# Interface mutations in a nanobody against a hemerythrin-like protein

The target was a hemerythrin-like domain-containing protein from Actinomycetota.

Target sequence: MCSYCGCKDIDLIGRYMDEHEQLVNELGILRRACDKQDLDAVQAACAHLAGLMQPHFDSEERSLFAVLREDEDFTEHVDDLCAEHGDLWGLFDAVKQGDFGGYKAFEDRLRVHMDREDNGLFPAAAVSLDGPSWERIMELA

Starting nanobody, numbered sequentially along its chain: EVQLVESGGGLVQAGESLRLSCAASGSVFDSYFMGWYRQPPGKQREGVAAILGGDMAAYAESVKGRFAISKANAKNTVYLQMNSLRPEDTAVYYCKVYLGRGEYWGQGTQVTVSS

Folding the sequences together gives this model.
Amino acid sequence: MCSYCGCKDIDLIGRYMDEHEQLVNELGILRRACDKQDLDAVQAACAHLAGLMQPHFDSEERSLFAVLREDEDFTEHVDDLCAEHGDLWGLFDAVKQGDFGGYKAFEDRLRVHMDREDNGLFPAAAVSLDGPSWERIMELA
Amino acid sequence: EVQLVESGGGLVQAGESLRLSCAASGSVFDSYFMGWYRQPPGKQREGVAAILGGDMAAYAESVKGRFAISKANAKNTVYLQMNSLRPEDTAVYYCKVYLGRGEYWGQGTQVTVSS
Repeated sequence: MCSYCGCKDIDLIGRYMDEHEQLVNELGILRRACDKQDLDAVQAACAHLAGLMQPHFDSEERSLFAVLREDEDFTEHVDDLCAEHGDLWGLFDAVKQGDFGGYKAFEDRLRVHMDREDNGLFPAAAVSLDGPSWERIMELA
Repeated sequence: EVQLVESGGGLVQAGESLRLSCAASGSVFDSYFMGWYRQPPGKQREGVAAILGGDMAAYAESVKGRFAISKANAKNTVYLQMNSLRPEDTAVYYCKVYLGRGEYWGQGTQVTVSS
């Protein structure tokens, strides 16, 4: 967490980082279910995880990412992160359908994705975006 | 074991330039985020410039067009070129990187811009 830059004090960034912590907790549950090859537990964990992932990814895409994409300096990085959402859903679906060995790839990719947001995009956005931009982002979130 | 040392600060007149350096005692090449922050007298620390992935620079509105952030991987160093300095740029300047799960800051370098 960025302790000196103030980016967590922006309400939306703080919310997204909290949601990332919730996702990390759910990954542990999914890992145990996959390790036991317990299909019922896997499907319950996947349902809960999807319930967190879908609104989280949707909010990022329609708000923060949409506004940042208007700045040509951010466009490529934002497009990459948005494409990663699609990739993550693909990995997630494989695990949900019974490829339990695939949970490690899914977990690793999700953790890297969240790290690039928490420790990359979010602090950079906090540096460059002004108050009106944050108001617009919050309206769309 | 990563240490960041800022240098290049000092006292200058308005309109002059300074280049700040942030030398790292380990590889910061893998850091996705590198940034410069400043703390003006009596105020909170604020973001100044950031570089993502070594190729995308982001700037606070107050320094856009005057400041430039860059990275020299061969020297393990991040720079902040500050042109057209103003008295309101007076602050202690800090660099920051993220490596692994760690957030690393330098000790700061003072920049004072007199009228």

All structures and binding outcomes described here were computed rather than measured.

## CDR1, CDR2 and the target's helices

The first mutant combined Y32->Q in the binder's CDR1 with G53->D in CDR2. Y32 had hydrogen-bonded to target H77 and rested against R116 and G120, while G53 only grazed H77. The mutant was predicted to grip the target more firmly and became the running best. Q32 hydrogen-bonded to target D115, and D53 formed a salt bridge with target R116, suggesting that polar side chains suited this charged patch.

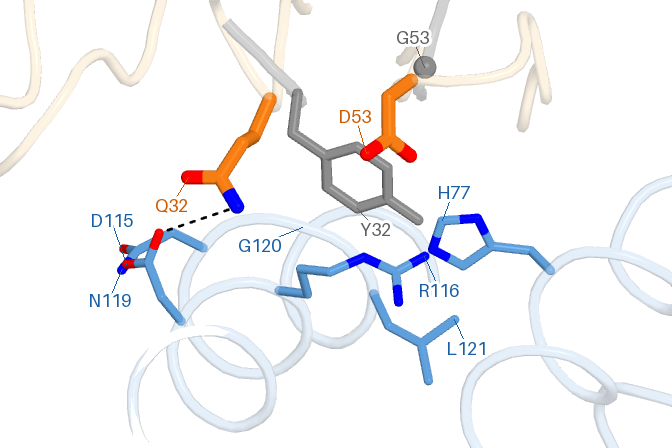
Y32->Q and G53->D near target H77, D115 and R116, with old side chains gray, new ones orange and target residues blue. In every panel, a dashed line is a polar contact in that particular model; the discussion ignores those that don't recur across predictions.

L52->S and Y98->L replaced a leucine lying against target H77, G120 and A124 and a tyrosine hydrogen-bonded to target D115 and N119. Predicted affinity was severely compromised. No reliable pose emerged, so lost nonpolar packing and lost hydrogen bonds both remained possible causes.

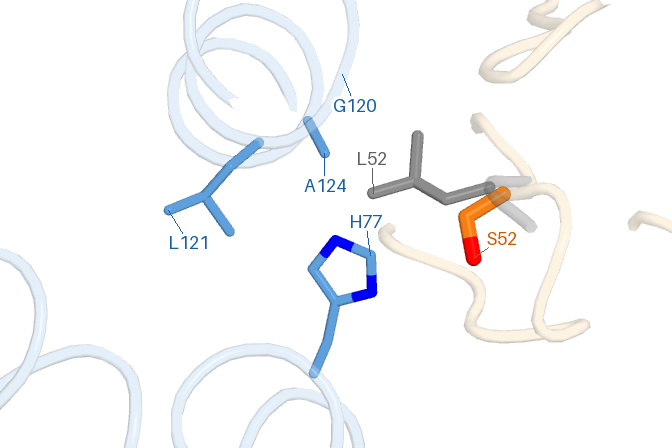
L52->S, overlaid on the earlier pose, near target H77, G120, L121 and A124.

A50->R and L52->Q changed two binder residues that both touched target A124. The prediction flagged a large loss of affinity. The binder could not be placed with confidence; long polar side chains may have been unsuited to this largely nonpolar surface.

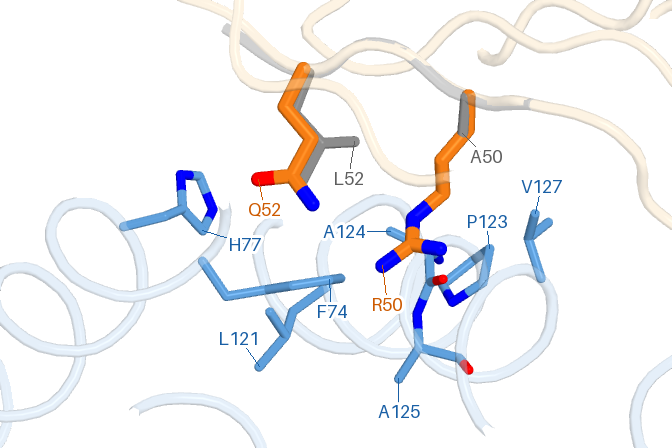
A50->R and L52->Q, overlaid on the earlier pose, near target F74, L121 and A124.

S31->A, A58->H and Y98->G came together. S31 had no stable contact, A58 touched target F74, and Y98 bonded to target D115 and N119. The modelled grip was firmer, and all three mutations were carried forward. H58 lay against target D73 and F74, and L52 gained target F74 and L121, although the tyrosine's hydrogen bonds were lost. Closer seating of CDR2 may have outweighed that loss, but no single mutation could be credited.

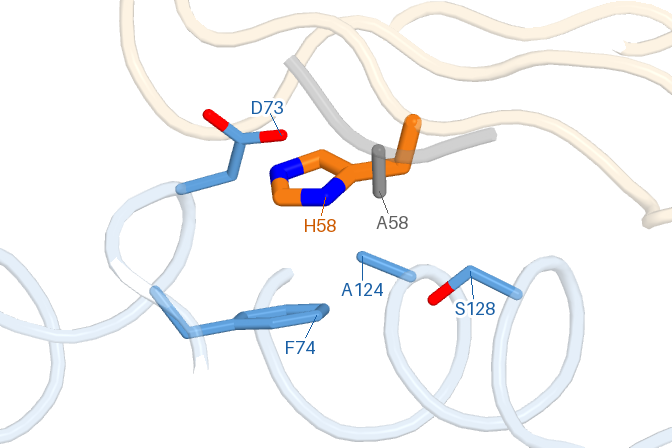
A58->H near target D73, F74, A124 and S128.

The next mutant carried L52->H, G100->R and E103->Q. L52 now nestled among target F74, H77, G120, L121 and A124, the G100 backbone bonded to target N119, and E103 touched target S3. Computed affinity fell sharply, and no dependable pose was found. A polar ring may have fitted the leucine's site poorly, though the CDR3 mutations could also have contributed.

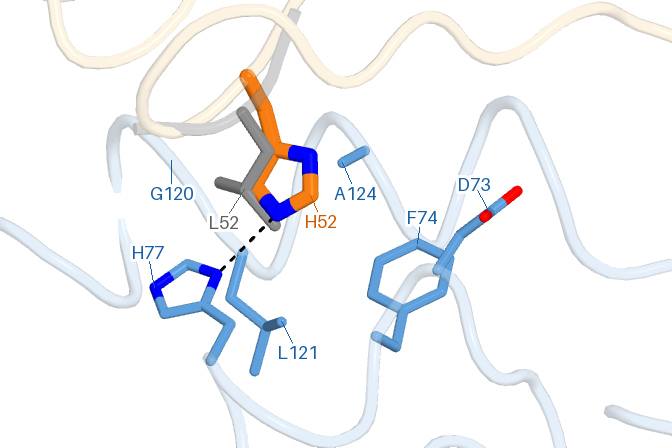
L52->H among target F74, H77, G120, L121 and A124.

L52->V and L99->I shortened that same leucine and altered a residue that only brushed target N119. A large affinity loss was predicted. V52 kept target G120 and A124 but lost F74, H77 and L121, whereas I99 remained peripheral. Reach therefore seemed to matter as well as hydrophobicity, and a new salt bridge from R101 to target E21 did not compensate.

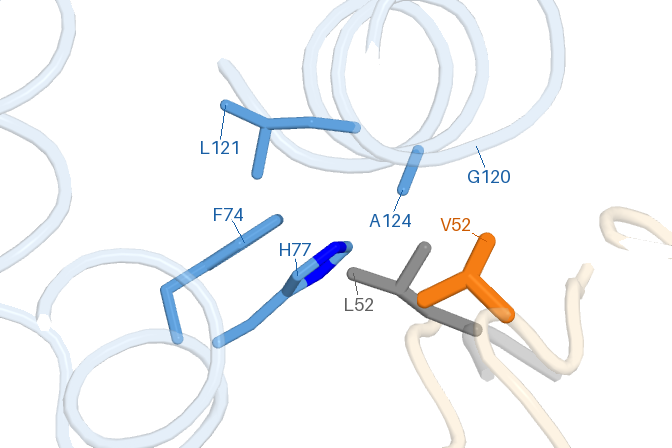
L52->V with target F74, H77, G120, L121 and A124.

## Around target D115, R116 and N119

D53->E and Y59->L changed the acid paired with target R116 and a tyrosine skirting target V127 and S128. The mutant was expected to grip about as firmly as the running best and was not retained. E53 preserved the salt bridge and L59 stayed marginal, suggesting room for a longer acid.

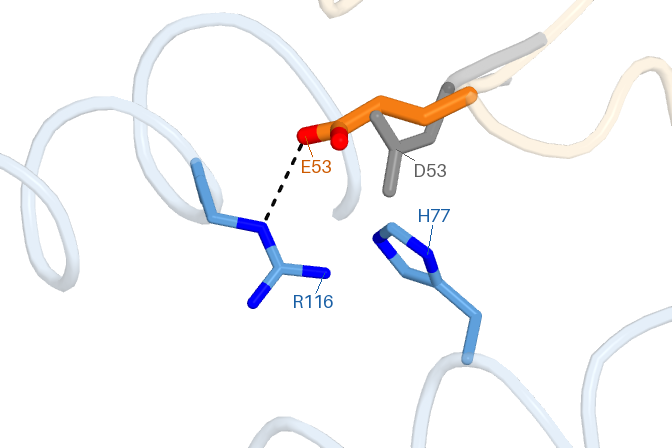
D53->E beside target H77 and R116.

F33->L, G98->Q and E103->K were introduced together. F33 had rested on target P123 and A124, G98 had grazed target N119, and E103 had touched target S3. Predicted affinity was greatly reduced. Without a trustworthy pose, the lost ring, added bulk and reversed charge could not be distinguished as causes.

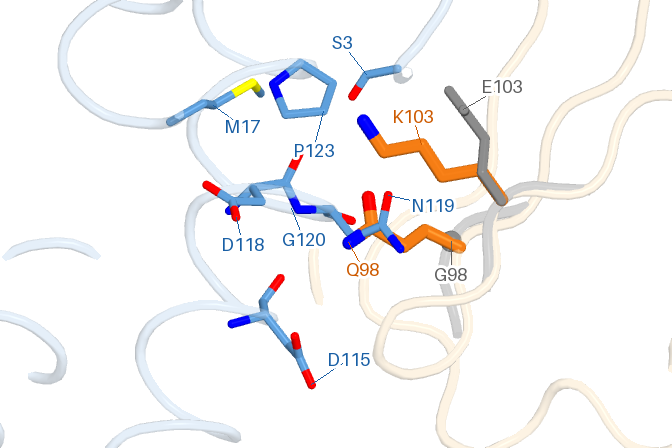
G98->Q and E103->K, overlaid on the earlier pose, near target S3, D115 and N119.

Q32->N and D53->S shortened a glutamine bonded to the backbone of target D115 and removed the acid facing target R116. The prediction indicated little change in affinity, and the running best stood. N32 kept the backbone bond and leaned on target R116, while the S53 backbone bonded to target H77. The salt bridge thus appeared dispensable in this setting.

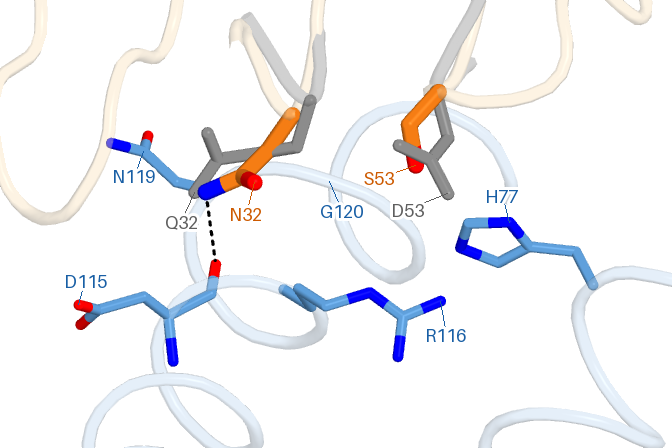
Q32->N and D53->S near target H77, D115 and R116.

Q32->N was then paired with G102->D, at a CDR3 glycine whose backbone bonded to target N119. This mutant was predicted to grip more firmly and became the running best. N32 again met target D115 and R116, D102 retained the backbone bond, and F33 gained target G120. The gains at N32 and F33 had also appeared in the preceding mutant, so the contacts did not clearly explain the improvement.

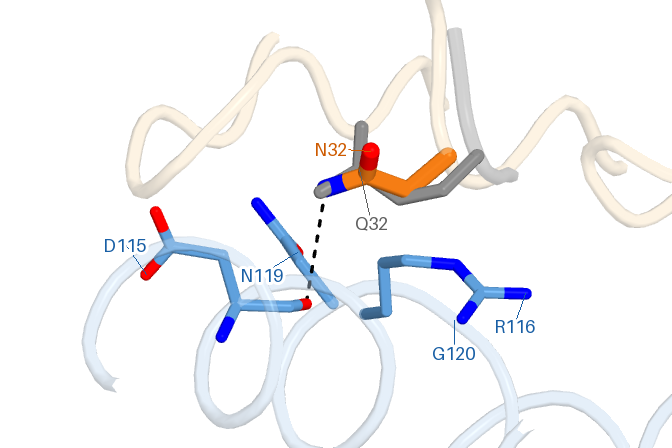
Q32->N near target D115, R116, N119 and G120.

G54->S and G98->I enlarged two glycines, the former without a stable contact and the latter just reaching target N119. Modelled affinity was heavily compromised. I98 settled against target N119, but F33 lost target G120 and A124, and L52 lost target H77. Added bulk or reduced backbone freedom may have shifted the binder on the helices.

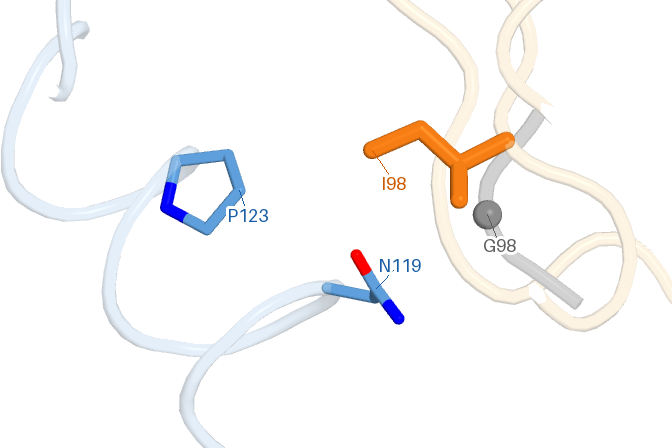
G98->I beside target N119 and P123.

N32->D, M34->I and D53->I followed. N32 had engaged target D115 and R116, D53 had bonded to target H77 and R116, and M34 had no lasting contact. The prediction flagged a large affinity loss. D32 and I53 made only glancing contacts, and I34 made no steady one. Aspartate lacks asparagine's side-chain hydrogen-bond donor, and isoleucine offers no polar group, which plausibly undid these interactions.

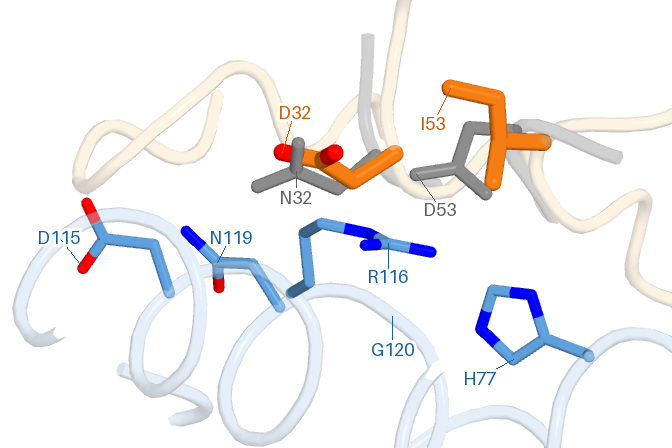
N32->D and D53->I near target H77, D115 and R116.

## CDR2 and the flanks of CDR1

F29->A, D55->G and A57->K altered two residues without stable target contacts and an alanine that grazed target D73. The predicted grip was about as firm, and the mutations were not kept. K57 still only brushed target D73 and the others remained disengaged, consistent with peripheral roles.

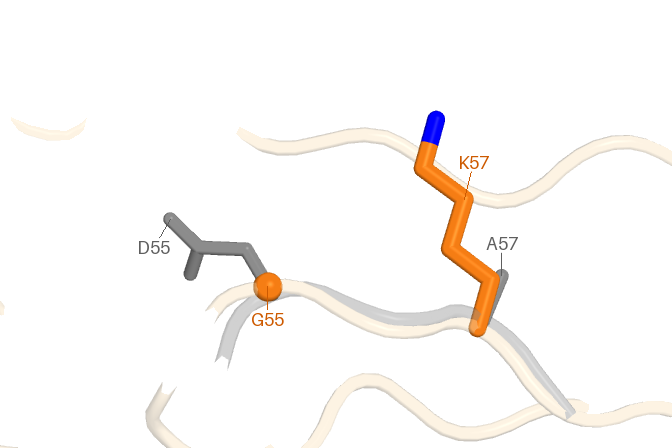
D55->G and A57->K, with no target residue close enough to be drawn.

M56->G and A57->K changed neighbours that respectively rested on and grazed target D73. Computed affinity was essentially conserved, leaving the running best unchanged. Both new residues scarcely reached target D73, so the methionine's packing probably contributed little.

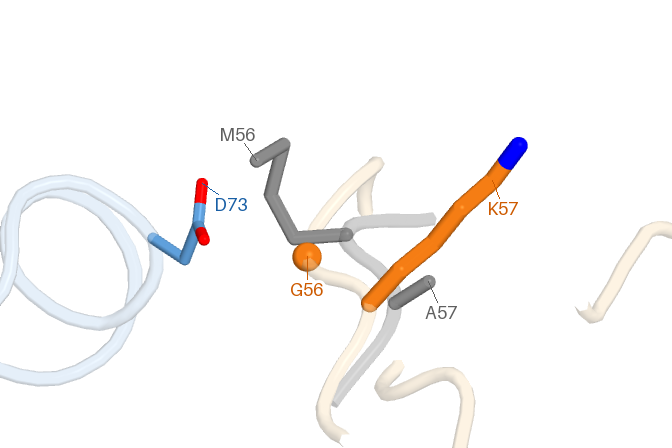
M56->G and A57->K beside target D73.

M34->L and D55->G involved residues with no persistent target contact. The prediction suggested no appreciable effect on affinity, and neither was adopted. The replacements also stayed out of the interface, which likely explained the tolerance.

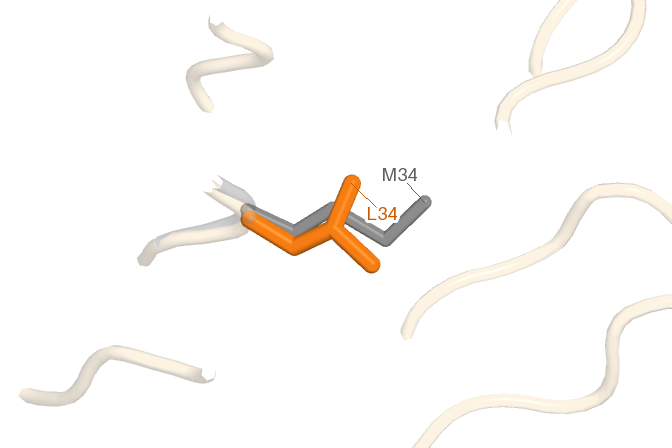
M34->L, with no target residue near enough to be shown.

L52->V and Y59->R changed the leucine seated between target F74 and A124 and the tyrosine near target V127 and S128. The mutant was predicted to grip far less firmly. It had no reliable pose, but the earlier loss involving valine pointed to position 52 as the likelier cause.

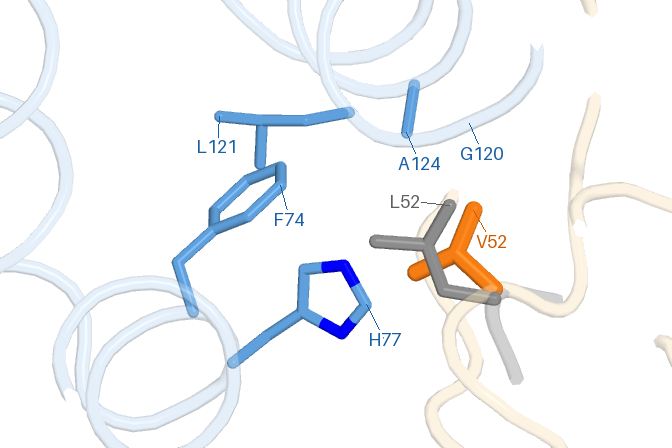
L52->V, overlaid on the earlier pose, among target F74, H77, L121 and A124.

L52->P, G54->L and G100->D replaced that leucine, a glycine without stable contacts, and a glycine whose backbone bonded to target N119. Expected affinity dropped steeply, and the binder could not be confidently positioned. Proline may have removed packing and distorted CDR2, although replacing either glycine could also have strained a loop.

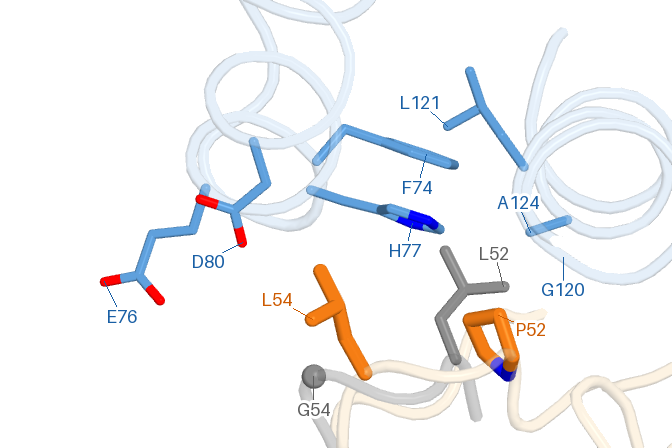
L52->P and G54->L near target F74, H77, L121 and A124.

## The interface as a whole

The best design overall carried S31->A, Y32->N, G53->D, A58->H, Y98->G and G102->D. It was predicted to bind far better than the starting nanobody, with a confidently modelled interface.

Final sequence: EVQLVESGGGLVQAGESLRLSCAASGSVFDANFMGWYRQPPGKQREGVAAILDGDMAHYAESVKGRFAISKANAKNTVYLQMNSLRPEDTAVYYCKVGLGRDEYWGQGTQVTVSS

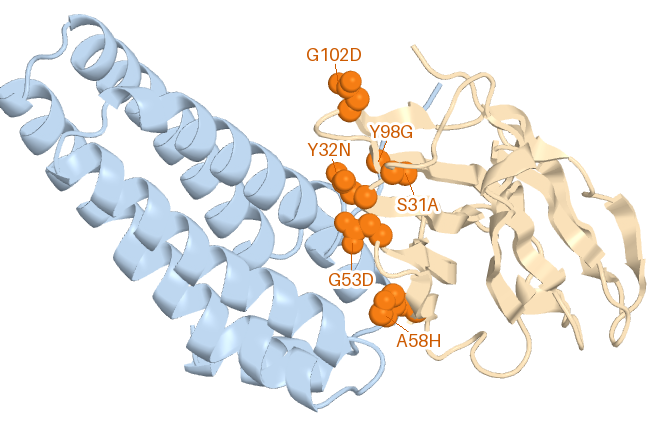
The final complex, with the target pale blue, the binder pale orange and side chains differing from the start as orange spheres.

The predictions favored a nonpolar centre, with binder L52 reaching target F74, H77, G120, L121 and A124, aromatic F33 on target P123 and A124, and small A50 beside them. Around it they favored an amide at position 32 bonding to the backbone of target D115, a polar residue at 53 near target H77 and R116, and H58 against target D73 and F74 in combination with G98. CDR3 held target N119 through the backbones of G100 and D102, while framework Y37 and W105 met target C5.

The substitutions tried at binder positions 29 and 55 to 57 made little predicted difference. Every mutant that replaced L52 fared far worse, as did those that enlarged G98 or combined D32 with I53. Although each carried other mutations too, the predictions favored avoiding these changes and keeping leucine at the centre, with hydrogen-bonding residues at its edge.